Researcher: The target is a bacterial DUF2188 domain-containing protein: MGKNQHIVPQGDRWGVKGEGNSKCTSLHDTQKEAIDAGRDIAQNQQSELLIHGADGKIREKNSYGNDPFPPRG

The starting design is an antibody Fv: VH: QVQLVQSGAEVKKPGSSVKVSCKASGYSFTKSAISWVRQAPGQGLEYLGIIILSLDFANYNEKFKGRVTITADKSTSTAYMELSSLRSEDTAVYYCARQPQDEENLEELKQVWGQGTMVTVSS VL: DVVMTQSPLSLPVTLGQPASISCRSSQSLLFGNGPVELYWFQQRPGQSPRRLIYEGSNRESGVPDRFSGSGSGTDFTLKISRVEAEDVGVYYCMQAGAPPRTFGQGTKLEIK

The two are predicted to dock like this:
């Protein structure tokens, strides 16, 4: 089972963090860049992408699990 | 009934460290986040950092150059903020505040603040 | 860091009259189609801050309806339709759109 991916604030940038990991996988200057990177991971692992605001609140959840016909364009 | 109760005032010398506690009650501690904010006398508010308890993940304001550490003890529902290498400019009231994490829960969505902890750094 | 600029910094108001506080961010606080990441806080003399408005325009539970927030993008306003004695204090805007979260300088509201 793939790990859910979290987009979190990290310092003055945005991190992609696998659920349960202690460190971010990557850091990005903008939230959009982090979201794009995290989406790729979540799609590949058929997991969820959870996008946090700078206040830590979950703003958006996207599920990529159980899709027998991924990506449809 | 949601409460954040902070530890008492402290007087510290430059170069030392301070650790302020923030004990939570009346809600599910692990489904929230605790942020820390300070206010120097007669000045405005300044963000220090946050711990997202469901992720066991802390994020900090880079201004403090790694001097801030935010931790939590889930068994006592207590968050901690430690500030090291204290300077006179760190004299301030330090506040903790609860940040709701997920609006789909039936828990209160209201933000709650601790009473503040005065830290005086004096040589 | 995103700079939040409040005006005015001092706001003397006659009891019962409206008050308006402006907050401008150095960059847009829009998050896609999500909520605007702007918040308003009140700090009464000798008290902890409390949140008045979240996500641009939503009143926190227990906040009187004479308080309203508006704006989008980079320009935001807090309005008090009729100032009461208990409204004395300092008002701060805060952005949570980009880390680190940053506050405006504060607007001191006082009764003249």
């Amino acid at each position: 089972m793939g790990k859910n991916q979290h987009i979190v604030p990290q310092g003055d940038r945005w991190g992609v963090k696998g659920e349960g990991n202690s460190k971010c996988t990557s850091l990005h200057d903008t939230q959009k860049e982090a979201i794009d990177a995290g989406r790729d991971i979540a799609q590949n692992q058929q997991s969820e992408l959870l996008i946090h605001g700078a206040d830590g609140k979950i703003r958006e959840k996207n599920s990529y699990g159980n899709d027998p016909f991924p990506p449809r364009g | 009934q949601v409460q954040l109760v902070q530890s008492g005032a402290e007087v510290k010398k430059p170069g030392s460290s301070v650790k302020v506690s923030c004990k939570a009650s009346g809600y599910s501690f692990t489904k929230s986040a605790i942020s820390w904010v300070r206010q120097a006398p007669g000045q405005g508010l300044e963000y220090l950092g946050i711990i997202i308890l469901s992720l066991d993940f802390a994020n900090y304001n880079e201004k403090f150059k790694g001097r801030v550490t935010i931790t939590a003890d889930k068994s006592t529902s207590t968050a901690y903020m430690e500030l090291s290498s204290l300077r006179s400019e760190d004299t301030a009231v330090y506040y903790c505040a609860r940040q709701p994490q997920d609006e789909e829960n039936l828990e209160e969505l209201k933000q709650v603040w601790g009473q503040g902890t005065m830290v005086t750094v004096s040589s | 860091d995103v700079v939040m600029t409040q005006s005015p910094l001092s706001l003397p108001v006659t009891l019962g009259q409206p008050a308006s506080i402006s907050c401008r961010s150095s960059q847009s606080l829009l998050f896609g189609n999500g909520p605007v990441e702007l918040y308003w806080f009140q700090q009464r003399p000798g008290q902890s801050p409390r949140r008045l408005i979240y996500e641009g325009s939503n009143r926190e539970s227990g906040v009187p309806d004479r308080f309203s927030g508006s704006g989008s993008g980079t320009d935001f306003t807090l309005k008090i339709s009729r100032v009461e004695a208990e409204d004395v204090g300092v008002y701060y805007c805060m952005q949570a759109g980009a880390p680190p979260r940053t506050f405006g300088q504060g607007t001191k509201l006082e009764i003249k």

How does it sit?

Modeller: All structures and changes in binding here are predictions, not measurements. Numbering runs sequentially along each chain, and binder residues are marked VH or VL.

The Fv surrounds the target's loop from A54 to I58. Acidic side chains from both chains pair with target K57, R59 and K61, while CDR-H2 and CDR-L3 also cover the stretch around target P9.

Researcher: VH I52 rests against target G56. What does I52->E do?

Modeller: The design is predicted to bind more weakly than the start, and its placement is uncertain. Glycine offers no side chain to pair with, so a carboxylate there probably sheds water for little return.

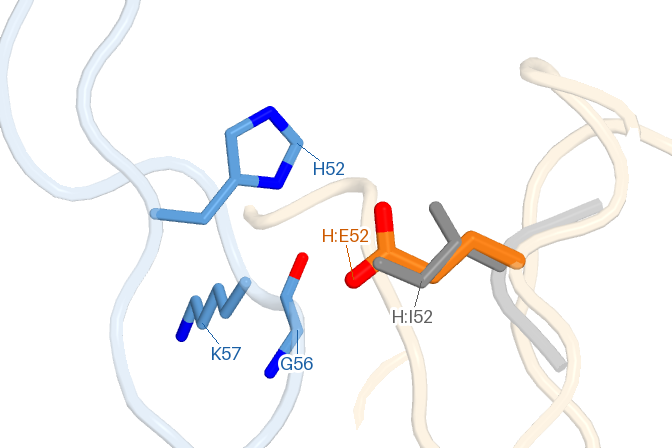
VH I52->E beside target H52, G56 and K57, with the old side chain gray, the new one orange and target residues blue. The close-ups each come from a single predicted structure, whose polar contacts are dashed; a bond that most other predictions lack is treated as absent in the text.

Researcher: And VH E103->Y? The glutamate lies against target K57 and forms a salt bridge with it.

Modeller: It underperforms the start in silico. No reliable bound structure emerges, but neutral tyrosine cannot keep the salt bridge, which is the likely cost.

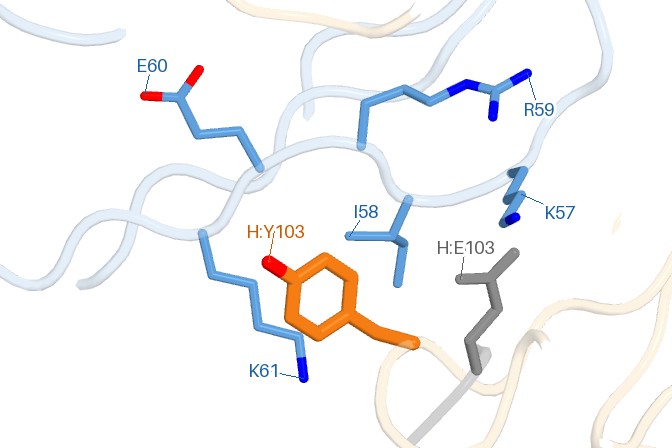
VH E103->Y, overlaid on the earlier design's pose, with target K57 through K61.

Researcher: Consider VH F57->M/VL E37->K. The phenylalanine touches target V8, Q10, K17 and C24; the glutamate pairs with target R59 but sits near the like-charged D55.

Modeller: The pair is computed to be unfavorable against the start, with no dependable geometry. Losing the broad ring could hurt, as could facing an arginine with lysine.

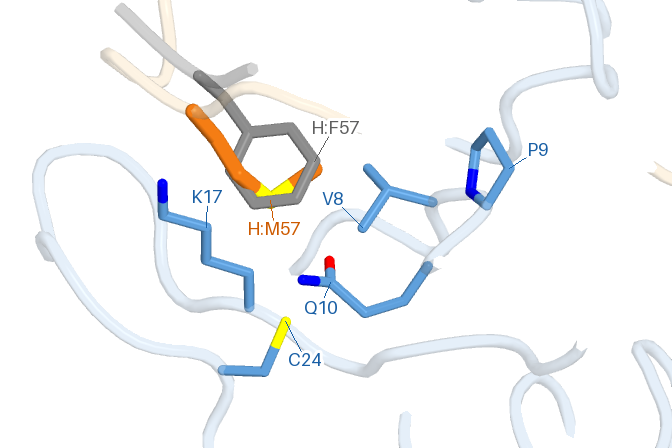
VH F57->M with target V8, P9, Q10, K17 and C24.

Researcher: What about VH L55->Q/VL P99->D? The leucine meets target H6, and the proline nestles against target P9, D12, R13 and W14.

Modeller: Together they are predicted to diminish binding relative to the start. The new contacts are unclear. Both replace nonpolar packing surface with polar groups, and the aspartate may repel target D12.

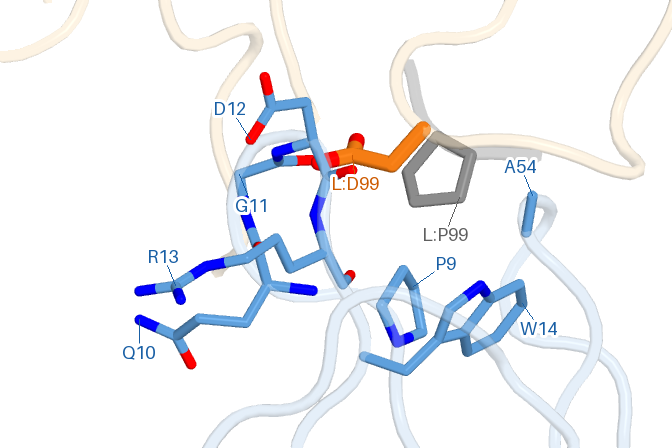
VL P99->D, overlaid on the earlier design's pose, with target P9 through W14 and A54.

Researcher: VH I50 contacts target D55, and VH L55 contacts target H6. How does I50->S/L55->Q fare?

Modeller: This design underperforms the start in silico and cannot be placed with confidence. Small serine may leave a gap over the loop, though the glutamine could also be responsible.

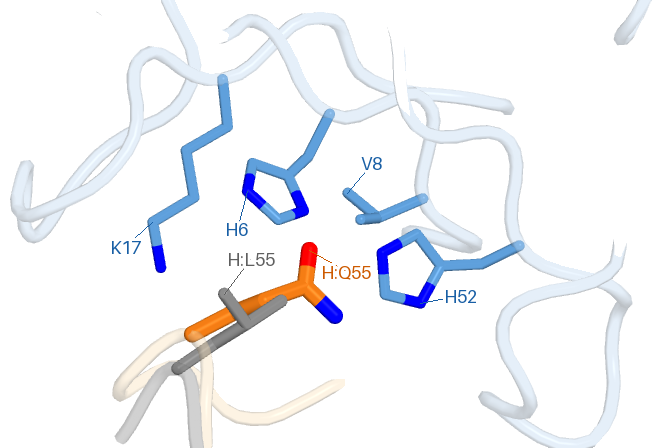
VH L55->Q with target H6, V8, K17 and H52.

Researcher: And VL F31->S/A96->F? The phenylalanine grazes target Q31 and R59, while the alanine shares a backbone hydrogen bond with target A54.

Modeller: Weaker binding than the start is predicted, without a trustworthy arrangement. A ring at VL 96 might push those backbones apart, but its effect is not separated from the serine's.

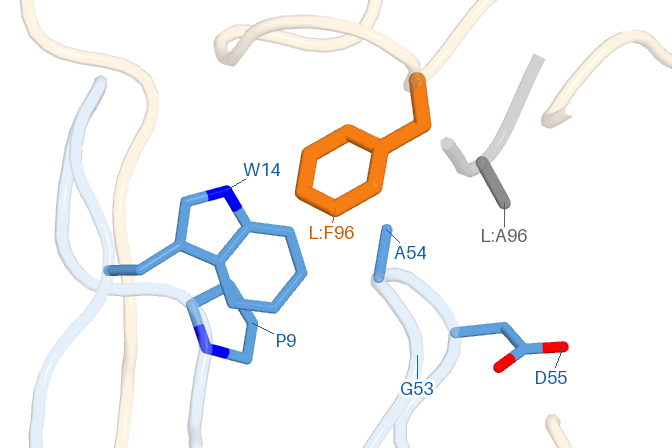
VL A96->F with target P9, W14, G53, A54 and D55.

Researcher: VL Y39 hydrogen-bonds to target R59. What happens with Y39->F?

Modeller: Predicted binding is about unchanged, so the start remains the running best. Phenylalanine loses the bond and only brushes target D55. The hydroxyl seems dispensable, perhaps because target R59 has acidic partners too.

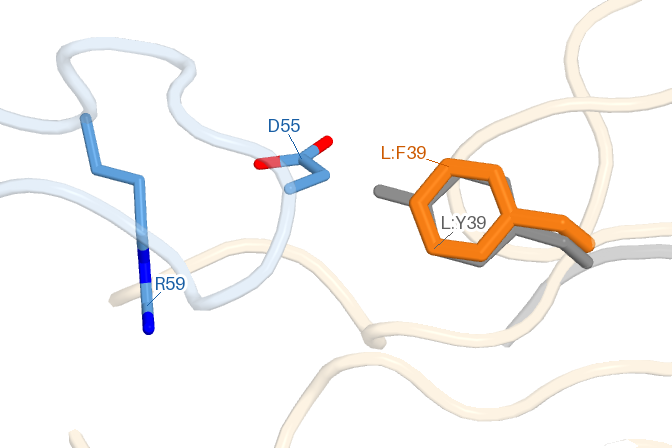
VL Y39->F with target D55 and R59.

Researcher: Take VH I52->V/N59->L. The isoleucine touches target G56; the asparagine lies on target P9 and Q10 and hydrogen-bonds to the G11 backbone.

Modeller: Compared with the start, this is computed to be unfavorable. Its contacts are unresolved. Valine shortens one side chain and leucine cannot make the other's hydrogen bond, so either might contribute.

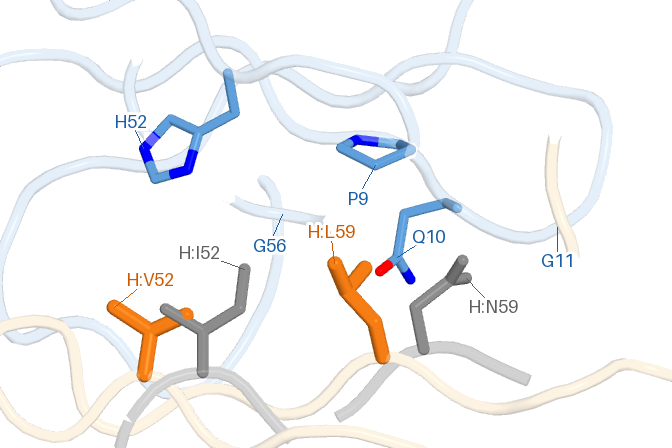
VH I52->V/N59->L with target P9, Q10, G11, H52 and G56.

Researcher: What about VH I50->F/VL G97->I? The isoleucine being replaced meets target D55, and the glycine hardly reaches target W14 and A54.

Modeller: This design is predicted to bind far more tightly than the start and becomes the running best. VH F50 spreads across target P9, A54, D55 and G56, whereas VL I97 still makes only glancing contact. VH Q99 gains contact with target D55, and VH E103 loses its packing against target K57. The ring plausibly fills the interface better, but neither mutation is tested alone.

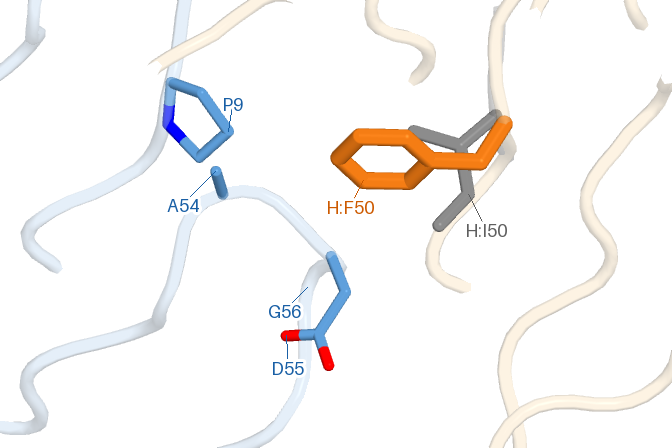
VH I50->F with target P9, A54, D55 and G56.

Researcher: On that background, how does VH I52->L/VL A96->W do? The isoleucine touches target G56; the alanine bonds to the backbone of target A54 and touches D55.

Modeller: It underperforms the running best in silico by a wide margin, with no clear binding mode. Tryptophan may crowd the loop, and leucine's different branching may fit poorly.

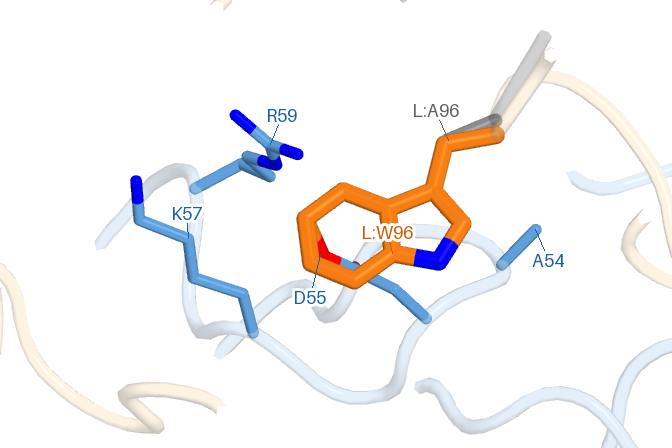
VL A96->W with target A54, D55, K57 and R59.

Researcher: VL R101 lies against target A54 and D55. What does R101->V do?

Modeller: It is predicted to boost binding greatly and is carried forward. Valine touches the same residues, while VH Q99 gains contact with target K57 and VH F57 loses target C24. The arginine has no modelled salt bridge to target D55, so valine may keep the packing without the cost of burying a large charged group.

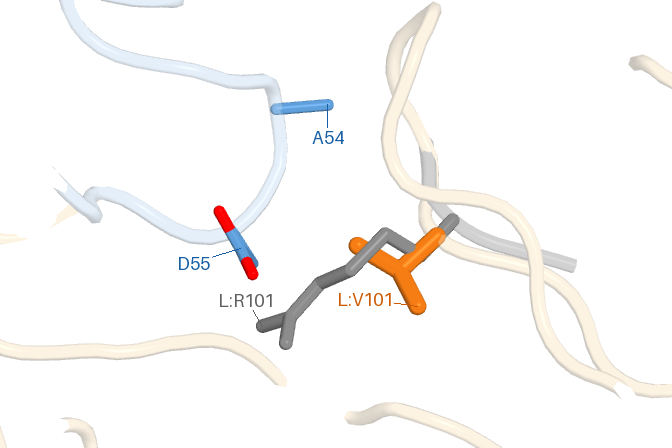
VL R101->V with target A54 and D55.

Researcher: And VH F50->R? The ring now covers target P9, D55 and G56.

Modeller: That is computed to be strongly unfavorable against the running best. Arginine still touches target D55 and G56, but loses P9 and forms no salt bridge. Added contacts of VH I52 with target H52 and VH F57 with target C24 do not compensate. Despite the nearby aspartate, this spot appears to prefer a nonpolar surface.

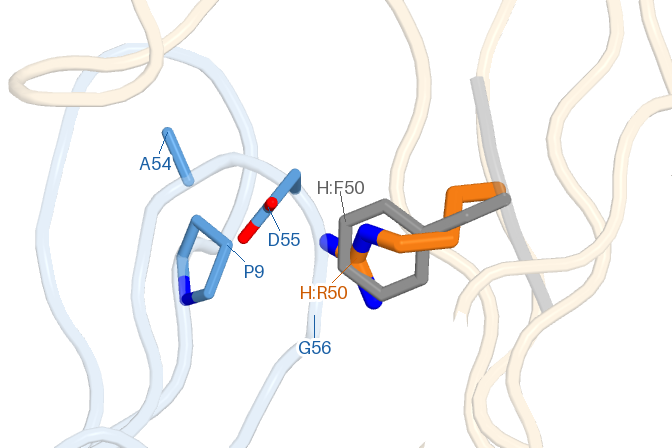
VH F50->R with target P9, A54, D55 and G56.

Researcher: What about VH N59->F alone? The asparagine meets target P9 and Q10 and bonds to the G11 backbone.

Modeller: It comes out about level in silico, and the running best stands. The ring touches those same residues without the hydrogen bond; VH E62 loses contact with target D12, and VH Q99 with target K57. New packing may offset these losses.

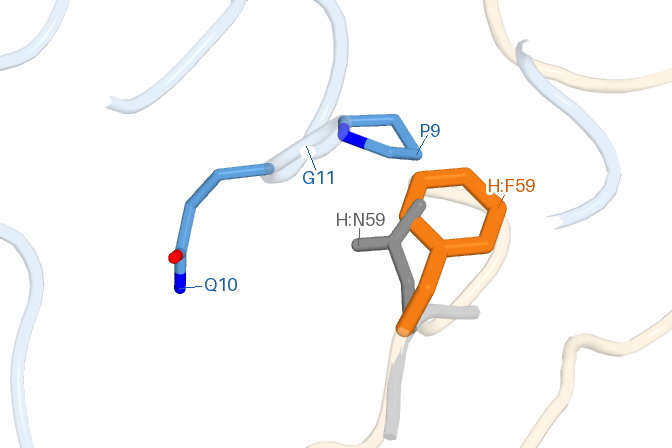
VH N59->F with target P9, Q10 and G11.

Researcher: VH A33, in CDR-H1, makes no consistent contact with the target. How does A33->I fare?

Modeller: It outperforms the running best in silico and is kept. Isoleucine reaches target G56 and K57, and VH D102 gains contact with target I58. Filling that space probably outweighs losing the VH Q101 hydrogen bond to target G56 and the VL E55 salt bridge to target K57.

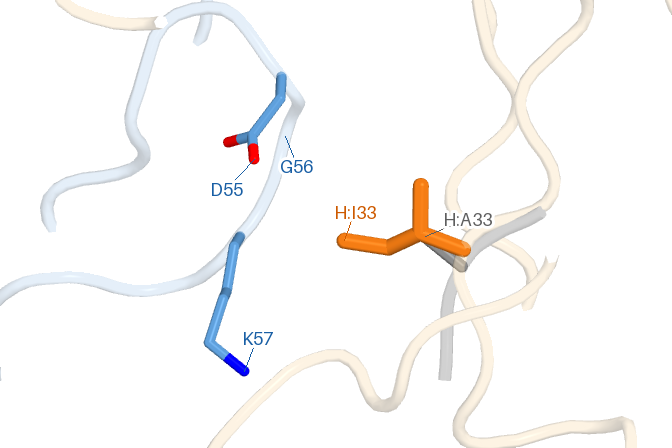
VH A33->I with target D55, G56 and K57.

Researcher: And VH N59->I, where asparagine still touches target P9 and Q10 and bonds to G11?

Modeller: Little change in binding is predicted, so asparagine stays. Isoleucine touches only target P9, while VH F50 gains packing with target A54 and VH Q101 with target I58. Again, packing may balance the missing hydrogen bond.

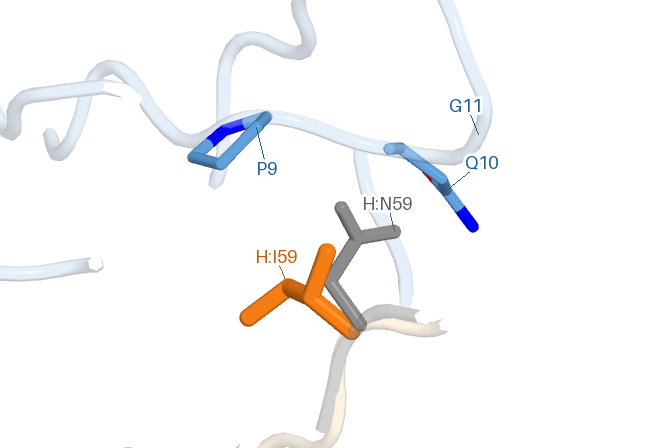
VH N59->I with target P9, Q10 and G11.

Researcher: Which design is best overall?

Modeller: The one carrying VH A33->I/I50->F and VL G97->I/R101->V. It is predicted to bind far more tightly than the start, with a confidently modelled interface: VH: QVQLVQSGAEVKKPGSSVKVSCKASGYSFTKSIISWVRQAPGQGLEYLGFIILSLDFANYNEKFKGRVTITADKSTSTAYMELSSLRSEDTAVYYCARQPQDEENLEELKQVWGQGTMVTVSS VL: DVVMTQSPLSLPVTLGQPASISCRSSQSLLFGNGPVELYWFQQRPGQSPRRLIYEGSNRESGVPDRFSGSGSGTDFTLKISRVEAEDVGVYYCMQAIAPPVTFGQGTKLEIK

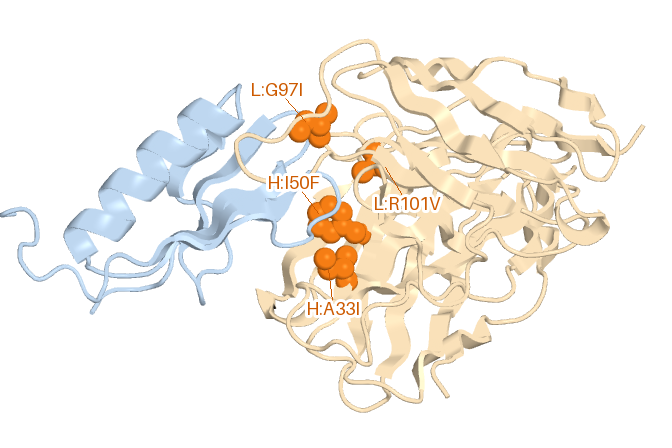
The final complex, with the target pale blue, the binder pale orange and side chains that differ from the start as orange spheres.

Researcher: So what does this target want from a binder?

Modeller: The predictions favor nonpolar side chains against target A54 through K57: isoleucine at VH 33, phenylalanine at VH 50 and valine at VL 101. They disfavor arginine at the latter two positions, even beside target D55, and glutamate in place of VH I52.

Charge appears more useful facing target K57, R59 and K61, which pair with VH E103, VL E37, and VH D102 and E104, respectively. Only VH E103 is supported by a single mutation.

Paired mutations suggest, less firmly, keeping VL A96 small for its backbone bond and preserving the nonpolar packing of VH L55, VH F57 and VL P99. There is more latitude at VL 39, which accepts phenylalanine, and VH 59, which accepts phenylalanine or isoleucine, with little predicted change in binding.